Interviewer: The target is an acetyltransferase, a member of the enzyme class that transfers acetyl groups, and this sequence may be only one domain of it. The binder is a 63-residue minibinder. Here are both chains.
Target: MIVDRLDADRFARCGAGLADLLADTVNGGASVGFLAPLDRAEALAWWEERAAETAAGRLAVWAAYDGGRVLGTVSLAFPAKANSRHRAELVKLMVHRDARGRGLGRRLLTTAEGAAAEAGVTLLHLDTETGSPAEHLYRSAGWTAVGAIPDYAASPDGRLRPTTIYYKHIPATALTR
Starting binder: NEEEEEEELIEAVRELLAKGNPELARKLVAEANNDEVFAKAFRLLLAYRARRRRRRRRRRRRQ
How does the starting design sit?

Designer: Its second and third helices lie against helices of the target. In the middle, binder Phe38 and Phe42 pack among target Phe11, Ala12, Gly15, Ala16 and Leu44, with binder Leu46 beside them. Around that greasy patch, charges pair up: binder Arg26 with target Glu48, Arg43 with Asp9, and Arg49 with Glu48 and Glu49. Where helix 2 ends, the backbone of binder Ala30 and Ala32 hydrogen-bonds to target Arg40. All of this is computed: models generated the complexes, and the effects on binding were predicted by scoring them. Nothing was measured, so whether any of these designs really binds is unknown.

Interviewer: Round one, then, with the starting design as the template. The changes are Ala30→Ile/Arg43→Trp/Leu45→Ile. Ala30 packs on target Arg40 and Ala41 as well as making its backbone bond, Arg43 pairs with Asp9 and packs on Ala12, and Leu45 packs on Glu48. Is the variant worse at binding than the template?

Designer: Yes, far worse by prediction, so the template stays. The model gives no trustworthy placement for the new side chains. One plausible factor is that tryptophan has no positive charge to offer Asp9, but three changes came together and none can be blamed alone.

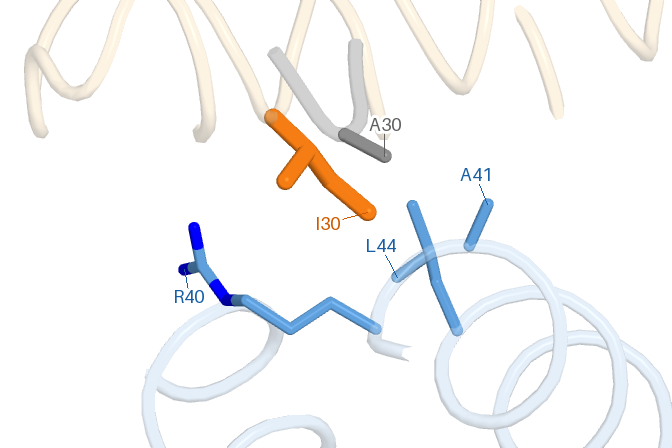
Close-up of Ala30→Ile, with the old side chain in gray, the new one in orange and target Arg40, Ala41 and Leu44 in blue. Here and below, any dashes link polar atoms that lie close in one sampled model; only those that persist from model to model count as bonds in the text.

Interviewer: Round two is Ala32→Gly/Phe42→Leu/Leu46→Ile. Ala32 contributes its backbone bond to target Arg40. Phe42 packs on Phe11, Ala12, Gly15, Leu44 and Glu48, and Leu46 on Phe11, Ala12 and Glu48. Keep, cut, or indifferent?

Designer: Cut; predicted binding worsens, and the template is unchanged. Gly32 keeps the backbone bond. Leu42 still reaches Ala12, Gly15 and Leu44 but loses Phe11 and Glu48, while Ile46 now meets only Ala51. Binder Arg53 gains salt bridges with target Glu49 and Glu53, yet the total still falls. The likely reason is size: leucine fills less space than phenylalanine in the middle of the patch.

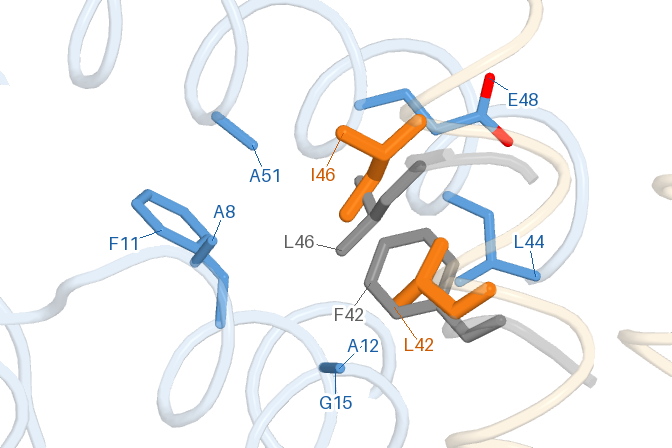
Close-up of Phe42→Leu and Leu46→Ile, with target Ala8, Phe11, Ala12, Gly15, Leu44, Glu48 and Ala51.

Interviewer: Round three is a single change, Asn1→Ser, at the loose start of the binder, where Asn1 has no lasting contact with the target. Should I expect it to leave binding intact, or change it?

Designer: Leave it intact, according to the prediction, and the template carries on as it was. Ser1 has no lasting contact either. One small polar residue replaces another away from the interface, which probably explains the flat result.

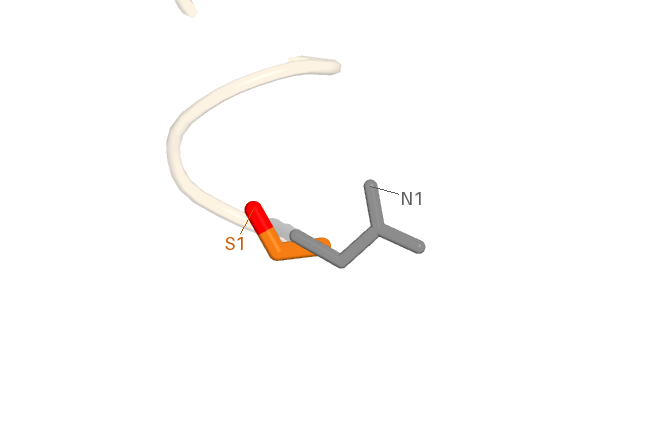
Close-up of Asn1→Ser, with no target residue near enough to be drawn.

Interviewer: Round four is Phe38→Tyr/Arg43→Gln/Leu46→Phe. In the template, Phe38 packs on target Gly15, Ala16, Arg40 and Leu44, Arg43 pairs with Asp9, and Leu46 packs on Phe11, Ala12 and Glu48. Is that a favourable set for binding the target?

Designer: Unfavourable, and by a large predicted margin. The template holds. No reliable pose comes out, so I can't list new contacts. Glutamine is polar but uncharged, so the pairing with Asp9 would be lost; that may contribute, though the trio doesn't separate its members.

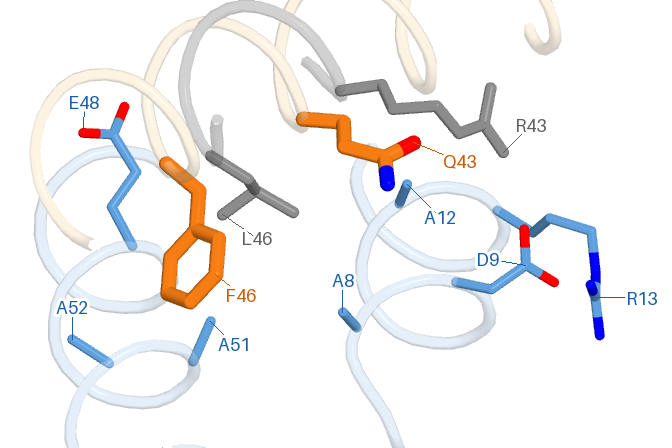
Close-up of Leu46→Phe and Arg43→Gln, laid onto the earlier design's pose, with target Asp9, Ala12, Glu48, Ala51 and Ala52 among the residues drawn.

Interviewer: Round five is Phe38→Leu/Ala39→Phe/Leu46→Asp. Phe38 and Leu46 have the packing you just heard, and Ala39 only grazes target Ala12 and Arg13. My supervisor wants to know whether this version is a better binder than the template.

Designer: No, it's a much poorer binder in the predictions, and the template stays. Again the modelled pose can't be trusted. My best guess is the aspartate: it puts a negative charge where a greasy leucine sat close to target Glu48. The other two changes could matter as well.

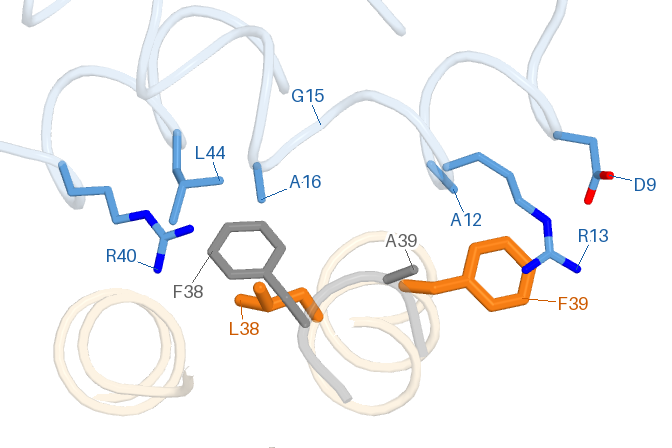
Close-up of Phe38→Leu and Ala39→Phe, with target Ala12, Arg13, Gly15, Ala16, Arg40 and Leu44 among the residues drawn.

Interviewer: Round six is Arg26→Val/Phe38→Tyr/Arg43→Phe. Arg26 packs on target Leu44, Ala45 and Glu48 and pairs with Glu48. Phe38 sits by Ala16 and Leu44, and Arg43 pairs with Asp9. Does this represent an improvement in binding?

Designer: No, a severe regression is predicted, and the template is kept. There is no dependable pose to read contacts from. Two arginines that face target acids become uncharged, greasy residues, which probably hurts, but the tyrosine came along too.

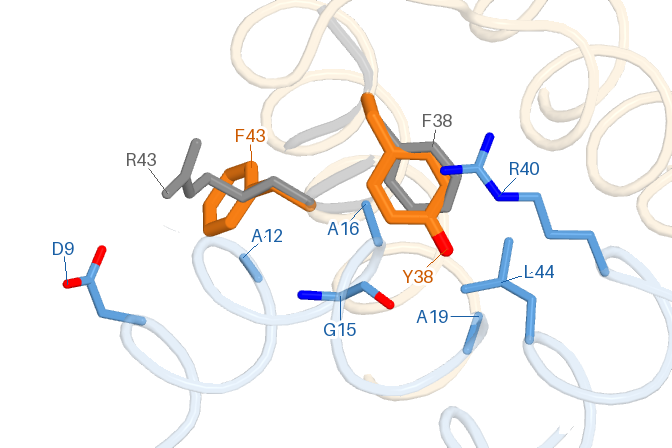
Close-up of Phe38→Tyr and Arg43→Phe, laid onto the earlier design's pose, with target Asp9, Ala12, Gly15, Ala16, Arg40 and Leu44 among the residues drawn.

Interviewer: Round seven tests one position on its own, Arg49→His. Arg49 packs on target Glu48 and Glu49 and forms salt bridges with both. Is the variant worse than the template?

Designer: Yes, worse, by prediction, so Arg49 stays in the template. His49 keeps a hydrogen bond and some packing with Glu48 but loses Glu49. Histidine is shorter and mostly uncharged at neutral pH, so it is likely a weaker partner for two acids.

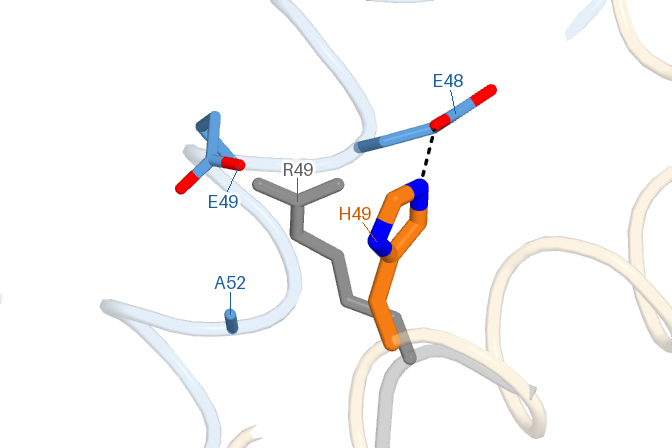
Close-up of Arg49→His, with target Glu48, Glu49 and Ala52.

Interviewer: Round eight is Arg26→Tyr/Phe38→Tyr/Leu46→Ile. The template residues are the arginine paired with target Glu48, the phenylalanine against Ala16 and Leu44, and the leucine on Phe11, Ala12 and Glu48. Keep, cut, or indifferent?

Designer: Cut; computed binding drops sharply, and the template stands. The pose is too uncertain to describe. Tyrosine at 26 can still pack, but it brings no positive charge for Glu48, which may be part of the loss.

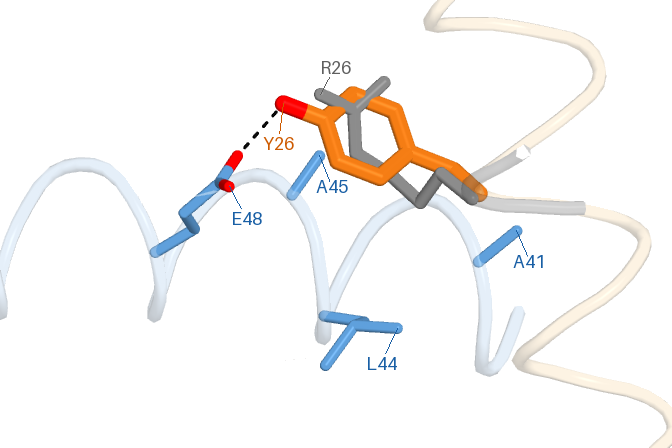
Close-up of Arg26→Tyr, with target Ala41, Leu44, Ala45 and Glu48.

Interviewer: Round nine is Arg26→Ile/Leu45→Lys/Arg49→Leu. Arg26 and Arg49 both pair with target acids, and Leu45 packs on Glu48. Would you expect binding to stay intact, or change?

Designer: Change, much for the worse in the predictions. The template remains, and the model settles on no convincing pose. Two positive charges next to Glu48 and Glu49 are gone, and the one new lysine evidently doesn't make up for them. That is an inference from a triple change.

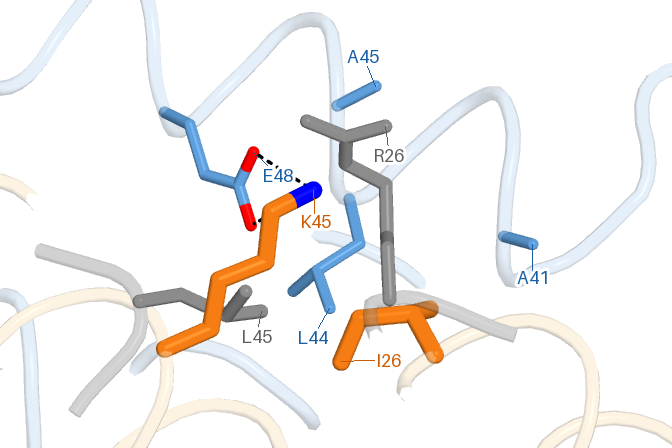
Close-up of Arg26→Ile and Leu45→Lys, with target Ala41, Leu44, Ala45 and Glu48.

Interviewer: Round ten is Glu6→Asp/Asp35→Pro/Leu46→Phe. Glu6, on helix 1, has no lasting target contact, Asp35 only brushes target Ala16, and Leu46 packs on Phe11, Ala12 and Glu48. Favourable for binding the target?

Designer: Yes, favourable by prediction, and all three changes enter the template. Phe46 now packs on target Ala51 and Ala52. Nearby, binder Phe42 picks up Trp47 and Ala51 while giving up Gly15, and Ala39 settles on Ala12. Asp6 and Pro35 have no lasting contacts. A larger aromatic side chain at 46 probably helps cover the alanines, but nothing here isolates it.

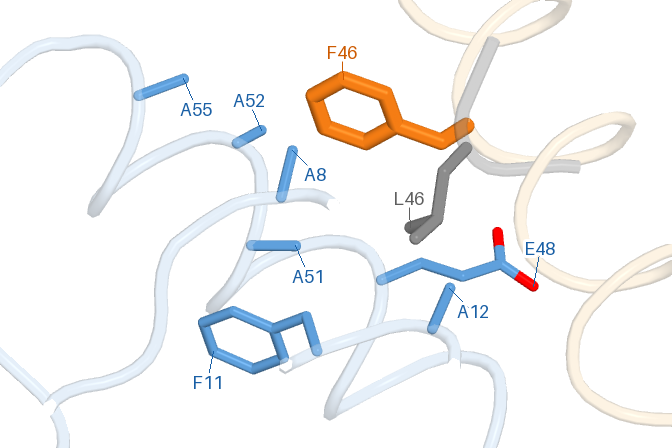
Close-up of Leu46→Phe, with target Phe11, Ala12, Glu48, Ala51, Ala52 and Ala55 among the residues drawn.

Interviewer: Round eleven is Ala12→Gln on the binder's helix 1, judged against that new template. The binder's Ala12 has no lasting contact with the target. Is this version the better binder?

Designer: Yes, it's the better binder by prediction, and Gln12 joins the template. It touches the target no more than the alanine did, so the contacts don't explain the gain. I'd leave the cause open.

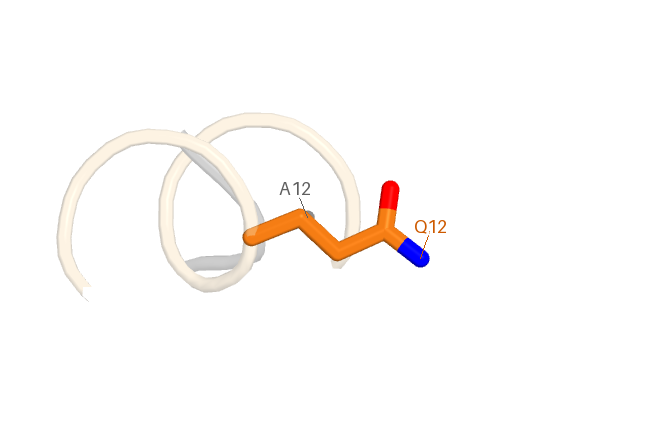
Close-up of the binder's Ala12→Gln, with no target residue near enough to be drawn.

Interviewer: Round twelve brings back Arg49→His, now on the updated template, where Arg49 still packs on and pairs with target Glu48 and Glu49. Does it represent an improvement here?

Designer: No, a regression, and a larger predicted one than before. Arg49 stays. This time there's no credible pose for the histidine at all. Losing a full positive charge beside two acids remains the simplest explanation.

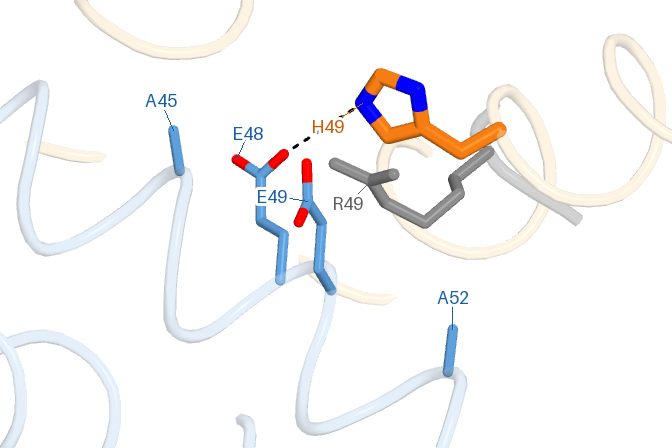
Close-up of Arg49→His in the updated template, with target Ala45, Glu48, Glu49 and Ala52.

Interviewer: Round thirteen is Ala41→Gly/Arg53→Glu/Arg61→Gly, all on helix 3. Arg53 pairs with target Glu49 but also sits near target Arg58, a like charge. The other two have no lasting contact. Is the variant worse than the template?

Designer: No, it's better, by prediction, and all three changes are carried forward. None of the new residues holds a lasting target contact, so a salt bridge has been given up without a predicted penalty overall. Relief from the repulsion by Arg58 may contribute, but the three changes can't be told apart.

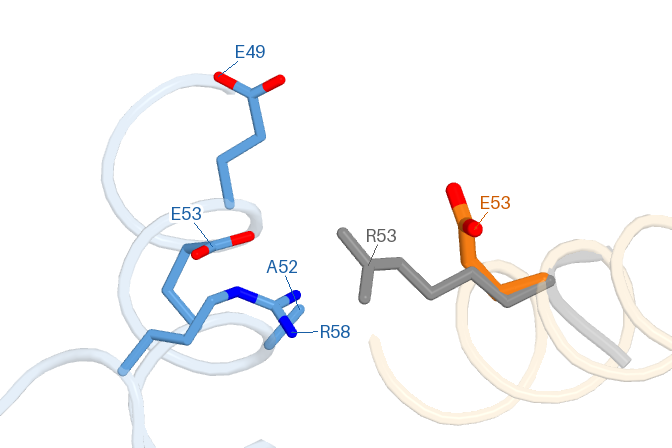
Close-up of Arg53→Glu, with target Glu49, Ala52, Glu53 and Arg58.

Interviewer: Round fourteen is Glu11→Arg/Asn21→Asp/Arg49→His. Glu11 and Asn21 have no lasting target contact, and Arg49 now packs on target Glu48 and Glu49. Keep, cut, or indifferent?

Designer: Cut; predicted binding falls a long way, and the template is unchanged. His49 hydrogen-bonds to Glu48 but loses Glu49, and binder Phe42 loses its packing on Glu48. Arg11 and Asp21 touch nothing lasting. The histidine is the likely culprit, given its record alone, though its companions aren't cleared.

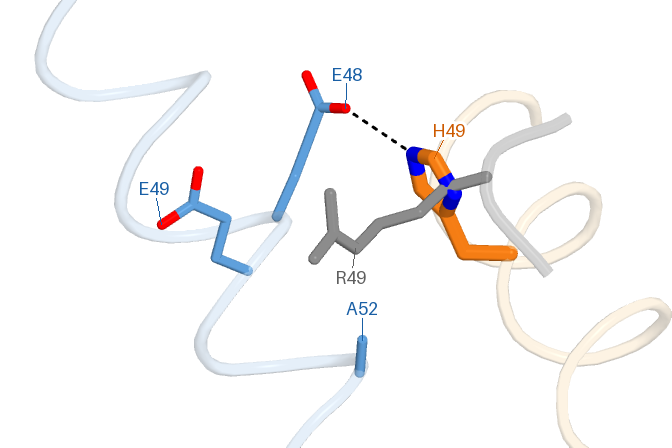
Close-up of Arg49→His from the triple change, with target Glu48, Glu49 and Ala52.

Interviewer: Round fifteen is Phe38→Tyr by itself. Phe38 packs on target Gly15, Ala16, Arg40 and Leu44. Should I expect binding to stay intact, or change?

Designer: Change, for the worse, in the prediction, so Phe38 stays. Tyr38 actually gains hydrogen bonds, to the backbone of target Ala16 and to Asp20 and Arg40, and Phe46 gains Ala8 and Ala12. But Phe42 loses Phe11 and Trp47, and Arg26 loses its packing on Glu48. Perhaps the added polar group disturbs a greasy patch; the contact list alone doesn't settle it.

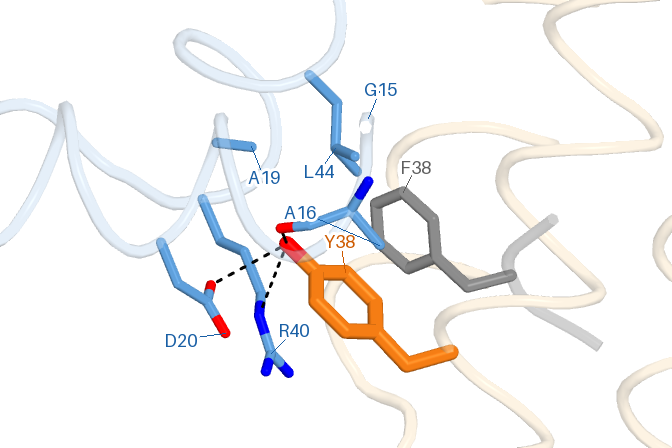
Close-up of Phe38→Tyr, with target Gly15, Ala16, Ala19, Asp20, Arg40 and Leu44.

Interviewer: Round sixteen is Arg43→Met/Leu45→Phe/Arg57→Asn. Arg43 pairs with target Asp9 and packs on Ala12, Leu45 packs on Leu44 and Glu48, and Arg57 has no lasting contact. Favourable for binding?

Designer: Unfavourable, strongly so by prediction, and the template stands. Met43 still packs on Ala12 but can't pair with Asp9. Phe45 keeps both of leucine's contacts, and Asn57 adds none. The lost charge pairing is the clearest difference, though not an isolated one.

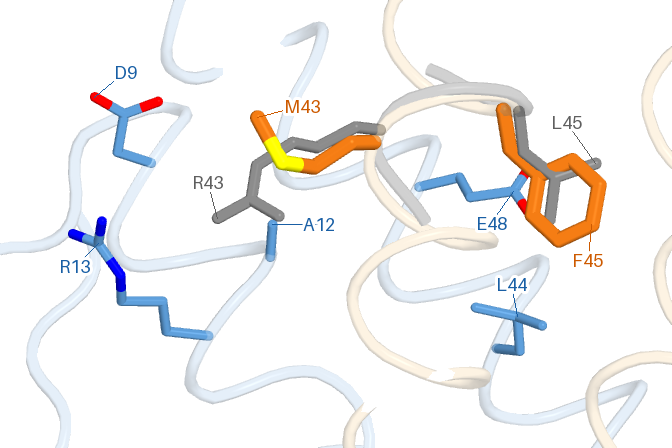
Close-up of Arg43→Met and Leu45→Phe, with target Asp9, Ala12, Arg13, Leu44 and Glu48.

Interviewer: So which design comes out on top?

Designer: The template from round thirteen, which is predicted to bind far better than the starting design. It carries Glu6→Asp, Ala12→Gln, Asp35→Pro, Ala41→Gly, Leu46→Phe, Arg53→Glu and Arg61→Gly.
Final binder: NEEEEDEELIEQVRELLAKGNPELARKLVAEANNPEVFAKGFRLLFAYRARRERRRRRRRGRQ

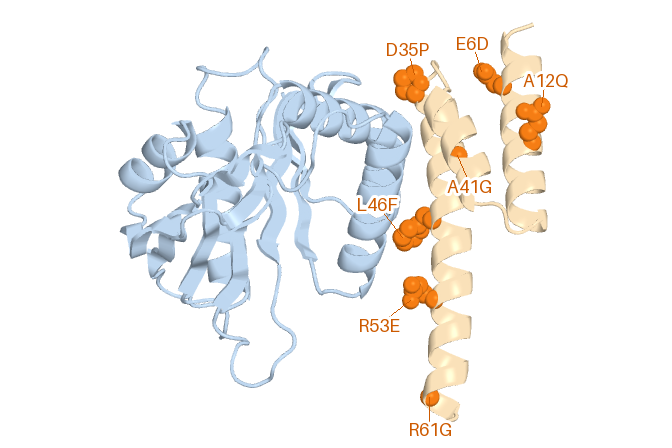
The whole final complex, with the target in pale blue, the binder in pale orange and the side chains that differ from the start as orange spheres.

Interviewer: What does this target want from a binder?

Designer: The predictions favor a greasy, aromatic center inside a ring of positive charge. At 38, keep phenylalanine: tyrosine alone is predicted to weaken binding. At 42, phenylalanine also looks right, though leucine was only tried in company. At 46, phenylalanine sits in the best design, but it also appears in a failed trio, so it depends on its neighbors.

Arginine at 49 has the firmest support, since histidine loses both times it's tried alone. Arginines at 26 and 43 face target Glu48 and Asp9, and every uncharged replacement sits in a set predicted to do far worse, never in isolation. Leucine at 45 and the small alanines at 30 and 39 are best left alone, on similarly shared evidence.

More positive charge isn't always better: glutamate at 53, near target Arg58, belongs to a set predicted to help. And residues away from the interface can still matter, as Gln12 suggests, for reasons the contacts don't reveal. Above all, avoid removing the arginines that face target acids, or putting an acid in the greasy center.